# Varying a minibinder against an ArnR1-like winged helix protein

The target is an ArnR1-like winged helix-turn-helix domain-containing protein from a Nitrososphaerota archaeon.

Target sequence: MIRRSKLEVFMDIMKVVAEEREMRRTRIMYKANLAWKVLNEALDSMEKRGMLQSEETPSGVFVKLTPTGKEILDRFCEVESVFVERTDAAIQLMYPTTKMNALR

Starting binder sequence: MSEEEEEEREELKRKIRRFFRALFIGLFEIILLMTLGGSEEEIEEALERIAEETLRMIREIIEVAESA

This is the structural model for those sequences.
């Protein structure tokens, strides 16, 4: 099993939170597949850095992205997608598939 | 291609993908530290960690490539 880096955990959490305007911590835990302690440590860290904002209500603690958090997430996703595409292309160039889809 | 050759080639590809992903994550972390006001010491420590990790990954890739 491959462990996610701390940054990857942050981005996964932000992706989940971005799905809705605001989200309960327990819902984030379920969707991000994180242990409660790990989730809360990550949320606290991201809130300190201004990526997330938490509000405590009688019905629970709700989390939302800050404008800074959304910008960071958008930049991460943009660069990540280009990087994956370019990495796969480079690997294909260096190690072409020996079983060719020689069509037409 | 034999099953053995295919598995070695897929292992090599997997290690290369992991290396480039680690590099992407590390570079993004550095940019984030610089943007959010990380100290010069925090940035230097992150750079050293990223360099050590990526060199280890390169060494692993070379070992697999040489055994094939």
């Amino acid at each position: 099993m491959i462990r996610r880096s701390k940054l990857e955990v942050f981005m996964d959490i932000m992706k989940v939170v971005a799905e809705e305007r605001e989200m309960r911590r327990t819902r984030i835990m379920y969707k991000a597949n994180l242990a409660w302690k790990v989730l809360n440590e990550a949320l606290d860290s991201m809130e300190k850095r201004g990526m997330l904002q938490s509000e405590e209500t009688p019905s629970g603690v709700f989390v939302k992205l800050t404008p800074t958090g959304k910008e960071i997430l958008d930049r991460f996703c943009e660069v990540e997608s280009v990087f994956v595409e370019r990495t796969d292309a480079a690997i294909q160039l260096m190690y072409p598939t020996t079983k060719m889809n020689a069509l037409r | 291609m034999s099953e053995e050759e295919e598995e070695e080639r897929e292992e090599l590809k997997r290690k290369i993908r992991r290396f480039f992903r680690a590099l992407f994550i590390g570079l993004f972390e550095i940019i984030l530290l610089m943007t959010l006001g990380g100290s010069e010491e925090e940035i230097e420590e992150a750079l050293e960690r990223i360099a050590e990790e990526t060199l280890r990954m390169i060494r692993e890739i070379i070992e697999v490539a040489e055994s094939a």

All structures and binding effects here are computed, not measured, and may be mistaken.

## Around target E80, F83 and Y95

The first variant swaps R to Y at position 21, in the binder's first helix, and is predicted to be better able to bind than the starting design. R21 forms salt bridges with target E8 and E80. The tyrosine gives these up, but hydrogen-bonds to E80 and rests against E80 and V84, while binder E42 gains a salt bridge to target R49. A ring with a polar tip may suit this partly acidic, partly greasy patch. This variant becomes the reference, the design on which further swaps are made.

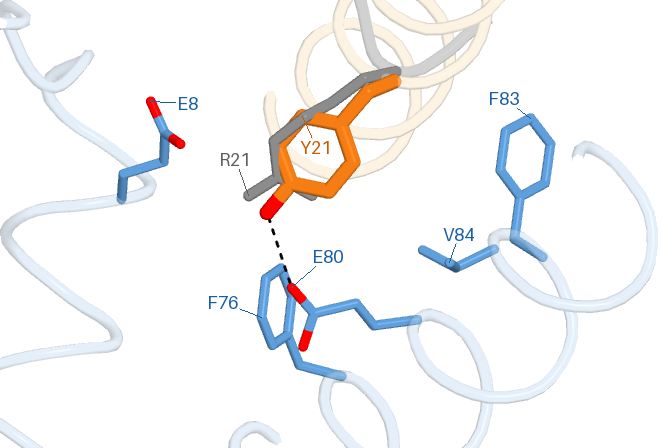
R to Y at position 21 near target E8, E80 and V84, with the old side chain gray, the new one orange and target residues blue. These views use one predicted model apiece and draw its polar contacts as dashes; the text counts only contacts that most of the models share.

With R to I at position 9 and R to E at position 49, the modelled interaction keeps about the strength of the reference. Isoleucine loses the arginine's hydrogen bonding to the backbone of target Y95 and P96 but still touches Y95. Binder position 49, in the second helix, has no lasting contact with either side chain. Neither swap is kept.

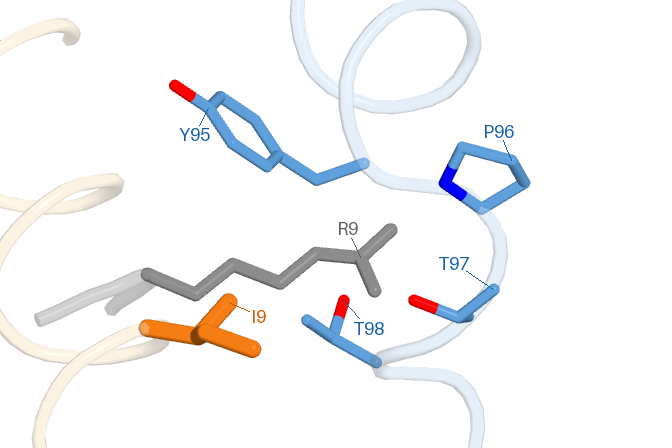
R to I at position 9, beside target Y95 and P96.

On swapping F to L at position 24, predicted affinity drops sharply. The phenylalanine, midway along the first helix, lies against target F76, V79, E80 and F83. Leucine reaches only E80 and F83. Since both are hydrophobic, the ring's size and flat shape are probably what this site needs. F24 stays.

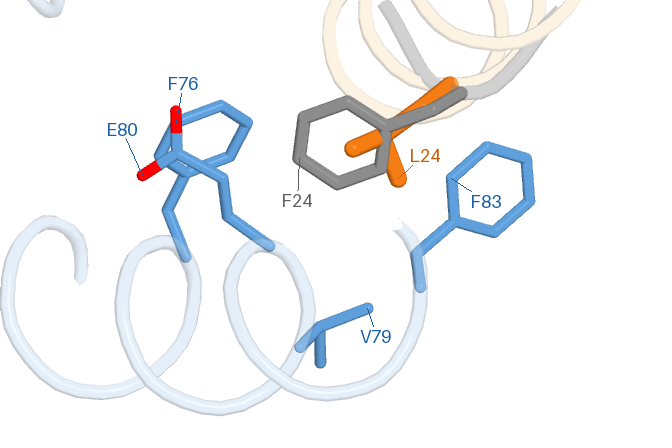
F to L at position 24, among target F76, V79, E80 and F83.

The variant with R to L at position 9 is expected to bind about as well as the reference. Like isoleucine, leucine keeps contact with target Y95 and loses the backbone hydrogen bonding, although binder K13 now bonds to the Y95 backbone. The arginine's polar contacts appear dispensable, but with no gain the reference is unchanged.

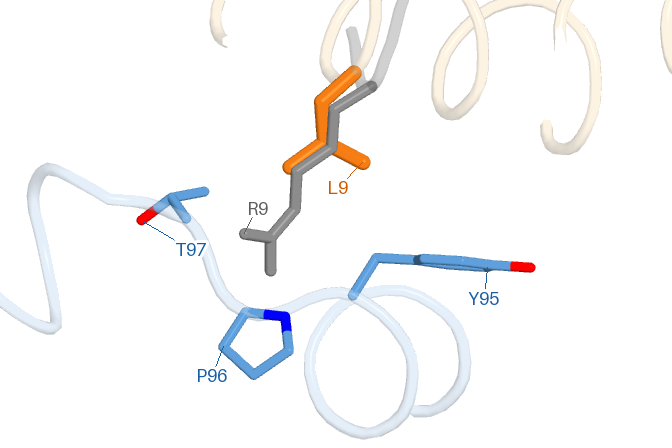
R to L at position 9, near target Y95, P96 and T97.

## Along the first helix and into the second

Combining F to Q at position 20 with L to F at position 32 greatly weakens the computed interaction. In the reference, F20 sits on target F83 and T87, and L32 on target M51 and I72. The variant has no reliably predicted placement, so its contacts are unknown. Glutamine may be too polar for its site, or phenylalanine too bulky for its own. Both are dropped.

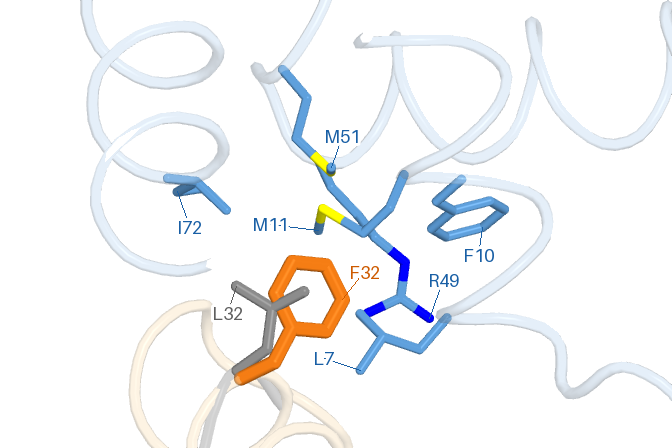
L to F at position 32, near target M51 and I72.

With R to I at position 9 and Y to K at position 21, affinity will probably fall a long way. No trustworthy complex emerges, and the reference stands. Isoleucine at 9 is tolerated in an earlier variant, so suspicion falls on the lysine, which lacks the ring that meets target E80 and V84. Positive charge alone is an unlikely cause, since the starting design docks with arginine here.

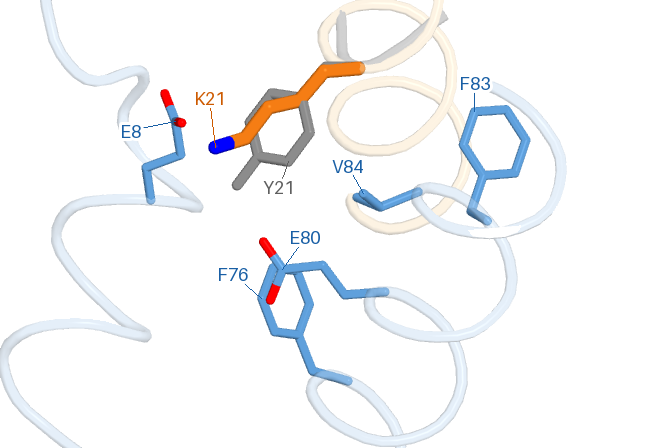
Y to K at position 21, near target E8, E80 and V84.

Swapping F to Y at position 24 and E to I at position 42 is thought to leave the binder far less able to bind. Its position on the target becomes uncertain. Tyrosine adds a hydroxyl that may fit poorly among target F76, V79 and F83, and isoleucine cannot make the salt bridge from the second helix to target R49. Either could be responsible, and neither is retained.

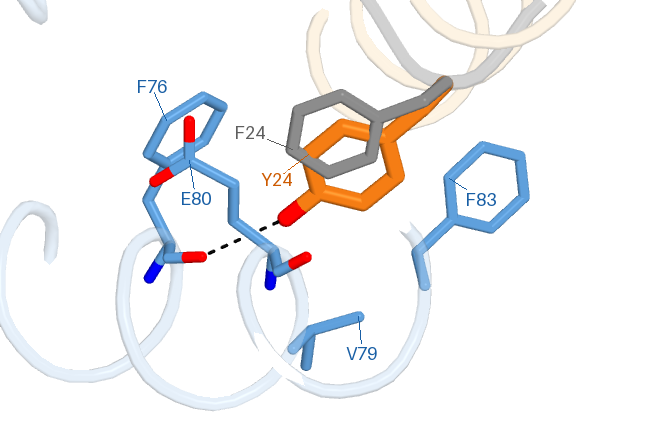
F to Y at position 24, among target F76, V79, E80 and F83.

The next variant carries I to Q at position 16, F to I at 24, F to M at 28 and E to P at 42, and its predicted interaction is much weaker. In the reference, I16 touches target I91 and Y95, and F28 touches target L7, I72 and F76. The swaps make one hydrophobic contact polar, remove two rings and replace the partner of target R49 with a proline. With no dependable structure, their effects cannot be separated, and all are discarded.

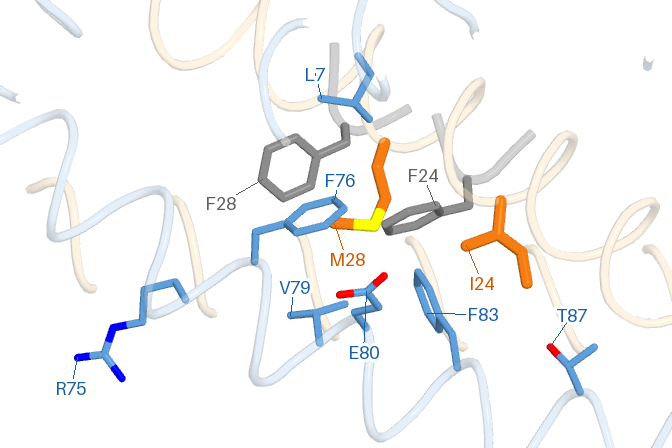
F to M at position 28 and F to I at position 24, against target L7, F76, V79 and F83.

Given Y to F at position 21 and L to E at position 36, affinity is expected to decrease greatly. Phenylalanine keeps the ring but lacks the hydroxyl for bonding to target E80. Glutamate puts a charge at the end of the first helix, where leucine leans on target R49 and I72. The binder finds no convincing fit, so the hydroxyl's own worth remains open. The reference holds.

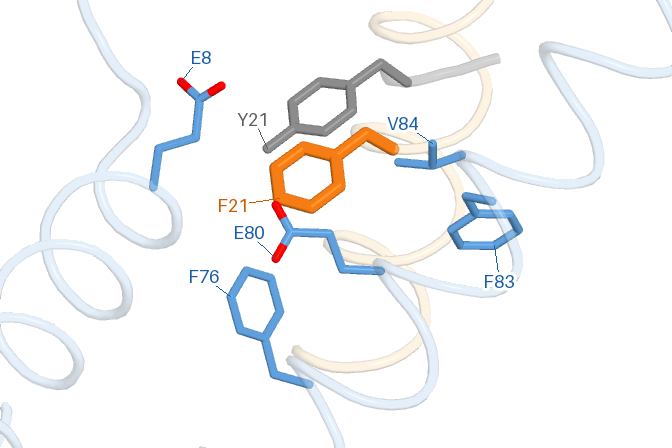
Y to F at position 21, near target E8, E80 and V84.

A variant with Y to L at position 21, L to F at 36, G to F at 38 and E to Y at 42 is modelled as much less able to bind. It cannot be placed with confidence. It forfeits the hydrogen bond to target E80 and the salt bridge to target R49. It also puts three rings around the binder's connecting loop, where G38 has no regular target contact, and these may crowd the region. None is carried forward.

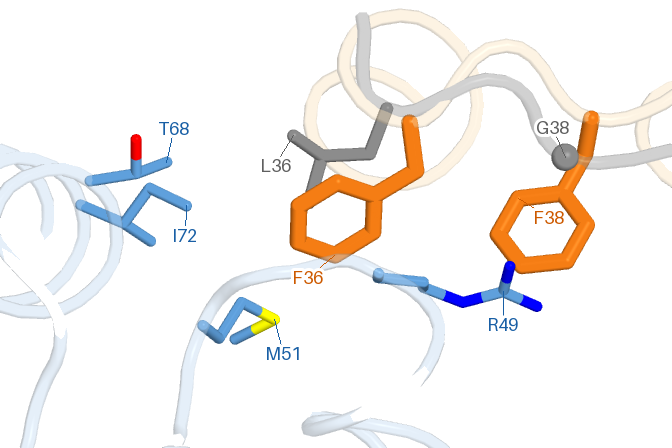
L to F at position 36 and G to F at position 38 near target R49, M51 and I72, with the variant laid onto the earlier design's pose.

With E to L at position 29 alone, the computed interaction loses a great deal of strength. E29, in the first helix, touches target L7, and the leucine variant has no well-defined binding mode. The contacts do not explain this, since leucine would seem a natural neighbor for L7. E29 stays.

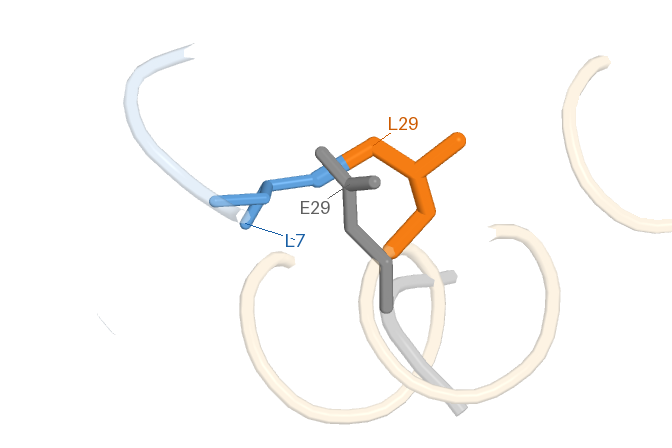
E to L at position 29, beside target L7.

## From target L7 and F76 to the Y95 loop

With R to E at position 18, F to L at 20, I to V at 25 and G to A at 38, affinity will probably increase. L20 keeps the phenylalanine's contacts with target F83 and T87. V25 still meets target L7 and E8 but no longer F76. E18 grazes target I2 and A38 grazes target R49, where their predecessors had no regular contact, and binder K13 gains a hydrogen bond to the target Y95 backbone. Smaller side chains at 20 and 25 might let the helix settle more comfortably, though no single swap can be credited. All four enter the reference.

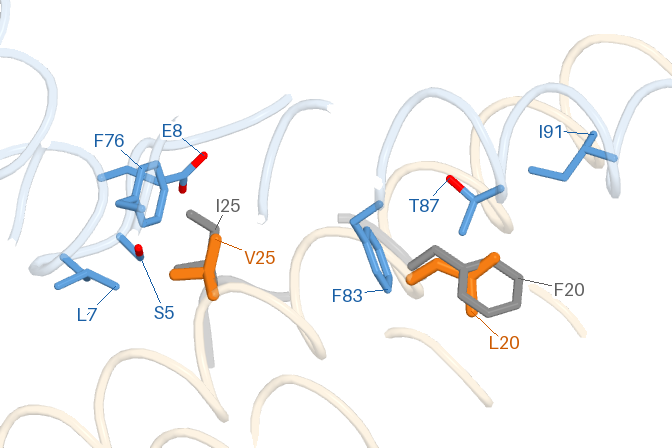
I to V at position 25 and F to L at position 20, near target L7, E8, F83 and T87.

The variant with E to Q at position 10, R to A at 17, L to W at 20 and L to Q at 36 is predicted to be far less able to bind. Its docking is unresolved. Binder E10 has no persistent contact, but R17 pairs with target D88 and lies along I91, which alanine cannot do. Tryptophan may overfill the site on target F83 and T87, and glutamine alters the contact with target R49. The cause could be any mix of these, and the set is dropped.

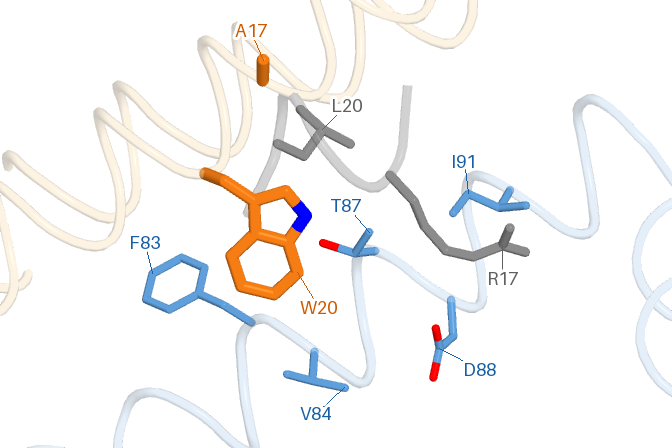
L to W at position 20 and R to A at position 17, near target F83, T87, D88 and I91.

After T to A at position 54, the modelled interaction is about as strong as before. Neither side chain at this second-helix position makes lasting contact with the target, which probably explains the indifference. The reference keeps T54.

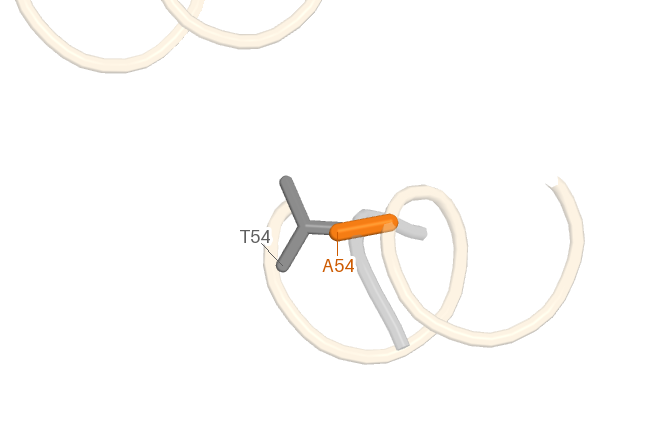
T to A at position 54, with no target residue close enough to be drawn.

For Y to A at position 21 together with F to W at position 28, expected affinity falls steeply. Alanine is too short to replace the tyrosine against target E8, E80 and V84. Tryptophan may be too large for the space F28 occupies among target L7, I72, R75 and F76. No reliable structure is available to tell these apart, and neither swap is kept.

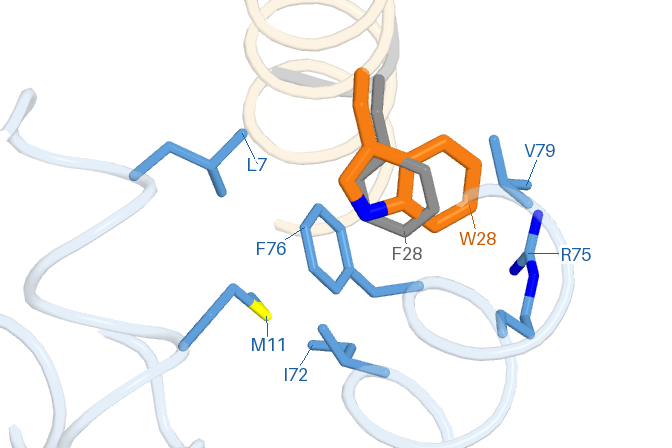
F to W at position 28, among target L7, I72, R75 and F76.

Swapping K to P at position 13 and E to N at position 53 is thought to leave the binder better able to bind. K13 touches target I91 and Y95 and bonds to the Y95 backbone, whereas proline nestles against Y95, T98 and L103. Binder R17 now also reaches target L103, though it comes near the like-charged R104, and binder R9 loses its Y95 contact. Position 53 stays out of steady contact. Proline often disrupts helices, but here its compact ring may fit the target's loop. That makes it the likelier contributor, although it is never tested alone. This variant becomes the reference.

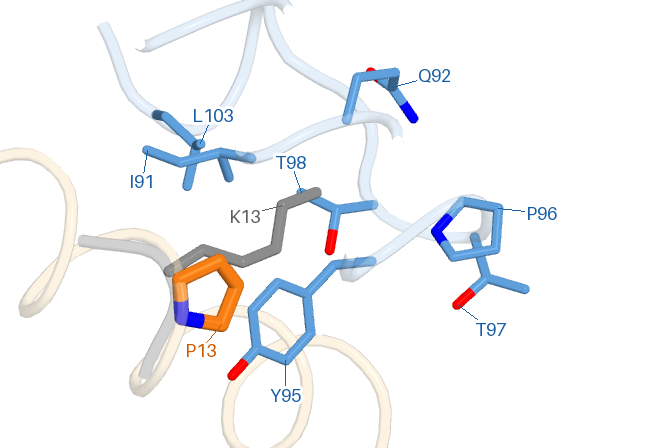
K to P at position 13, near target I91, Y95, T98 and L103.

With F to Y at position 24 and F to V at position 28, the predicted interaction is far weaker than the reference's. The binder again has no credible placement. The hydroxyl may disturb the largely hydrophobic site at 24, and valine is probably too short to span target L7, R75 and F76 as F28 does. Neither swap is isolated, and both phenylalanines stay.

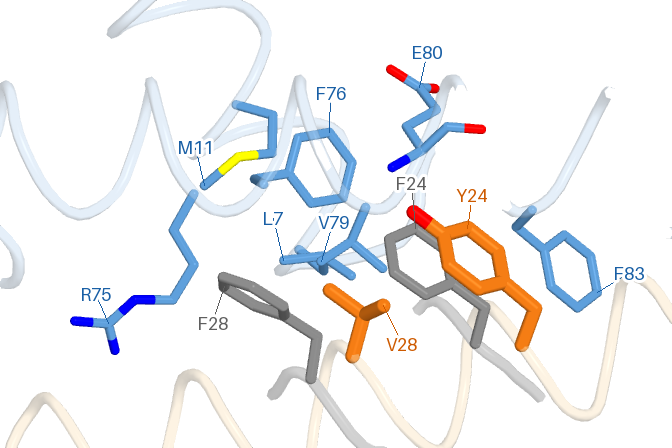
F to Y at position 24 and F to V at position 28, against target L7, R75, F76, V79 and F83.

## What this target wants

The best design is the reference that carries P13 and N53, along with the earlier Y21, E18, L20, V25 and A38. It is predicted to bind far better than the start, with a confidently modelled interface.

Final binder sequence: MSEEEEEEREELPRKIREFLYALFVGLFEIILLMTLGASEEEIEEALERIAENTLRMIREIIEVAESA

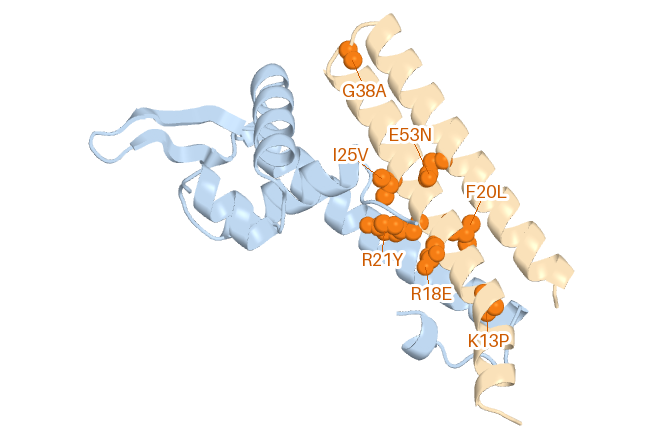
The whole final complex, with the target pale blue, the binder pale orange and side chains that differ from the start as orange spheres.

The predictions favor one long binder helix laid along the target's F76 to I91 stretch. At its center they favor phenylalanine at 24, where leucine is costly, and tyrosine at 21, offering both a ring and a hydrogen bond to target E80. Phenylalanine at 28 covers target L7, R75 and F76, although its replacements are only tested alongside other swaps.

Around this core, the favored design uses aliphatic side chains: L12 and I16 on target Y95, L20 on F83 and T87, V25 on L7 and E8, L32 on I72 and L36 on R49. Binder P13 fits against the Y95 loop, while binder R17 and E42 form salt bridges with target D88 and R49 respectively. Binder positions 9, 49 and 54 appear tolerant of the swaps tried.

The predictions argue against shrinking the ring at 24 or putting leucine in place of E29. Less certainly, because the evidence comes from combined swaps, they also discourage replacing Y21 or F28, removing those salt bridges, and making the aliphatic contacts polar or much bulkier.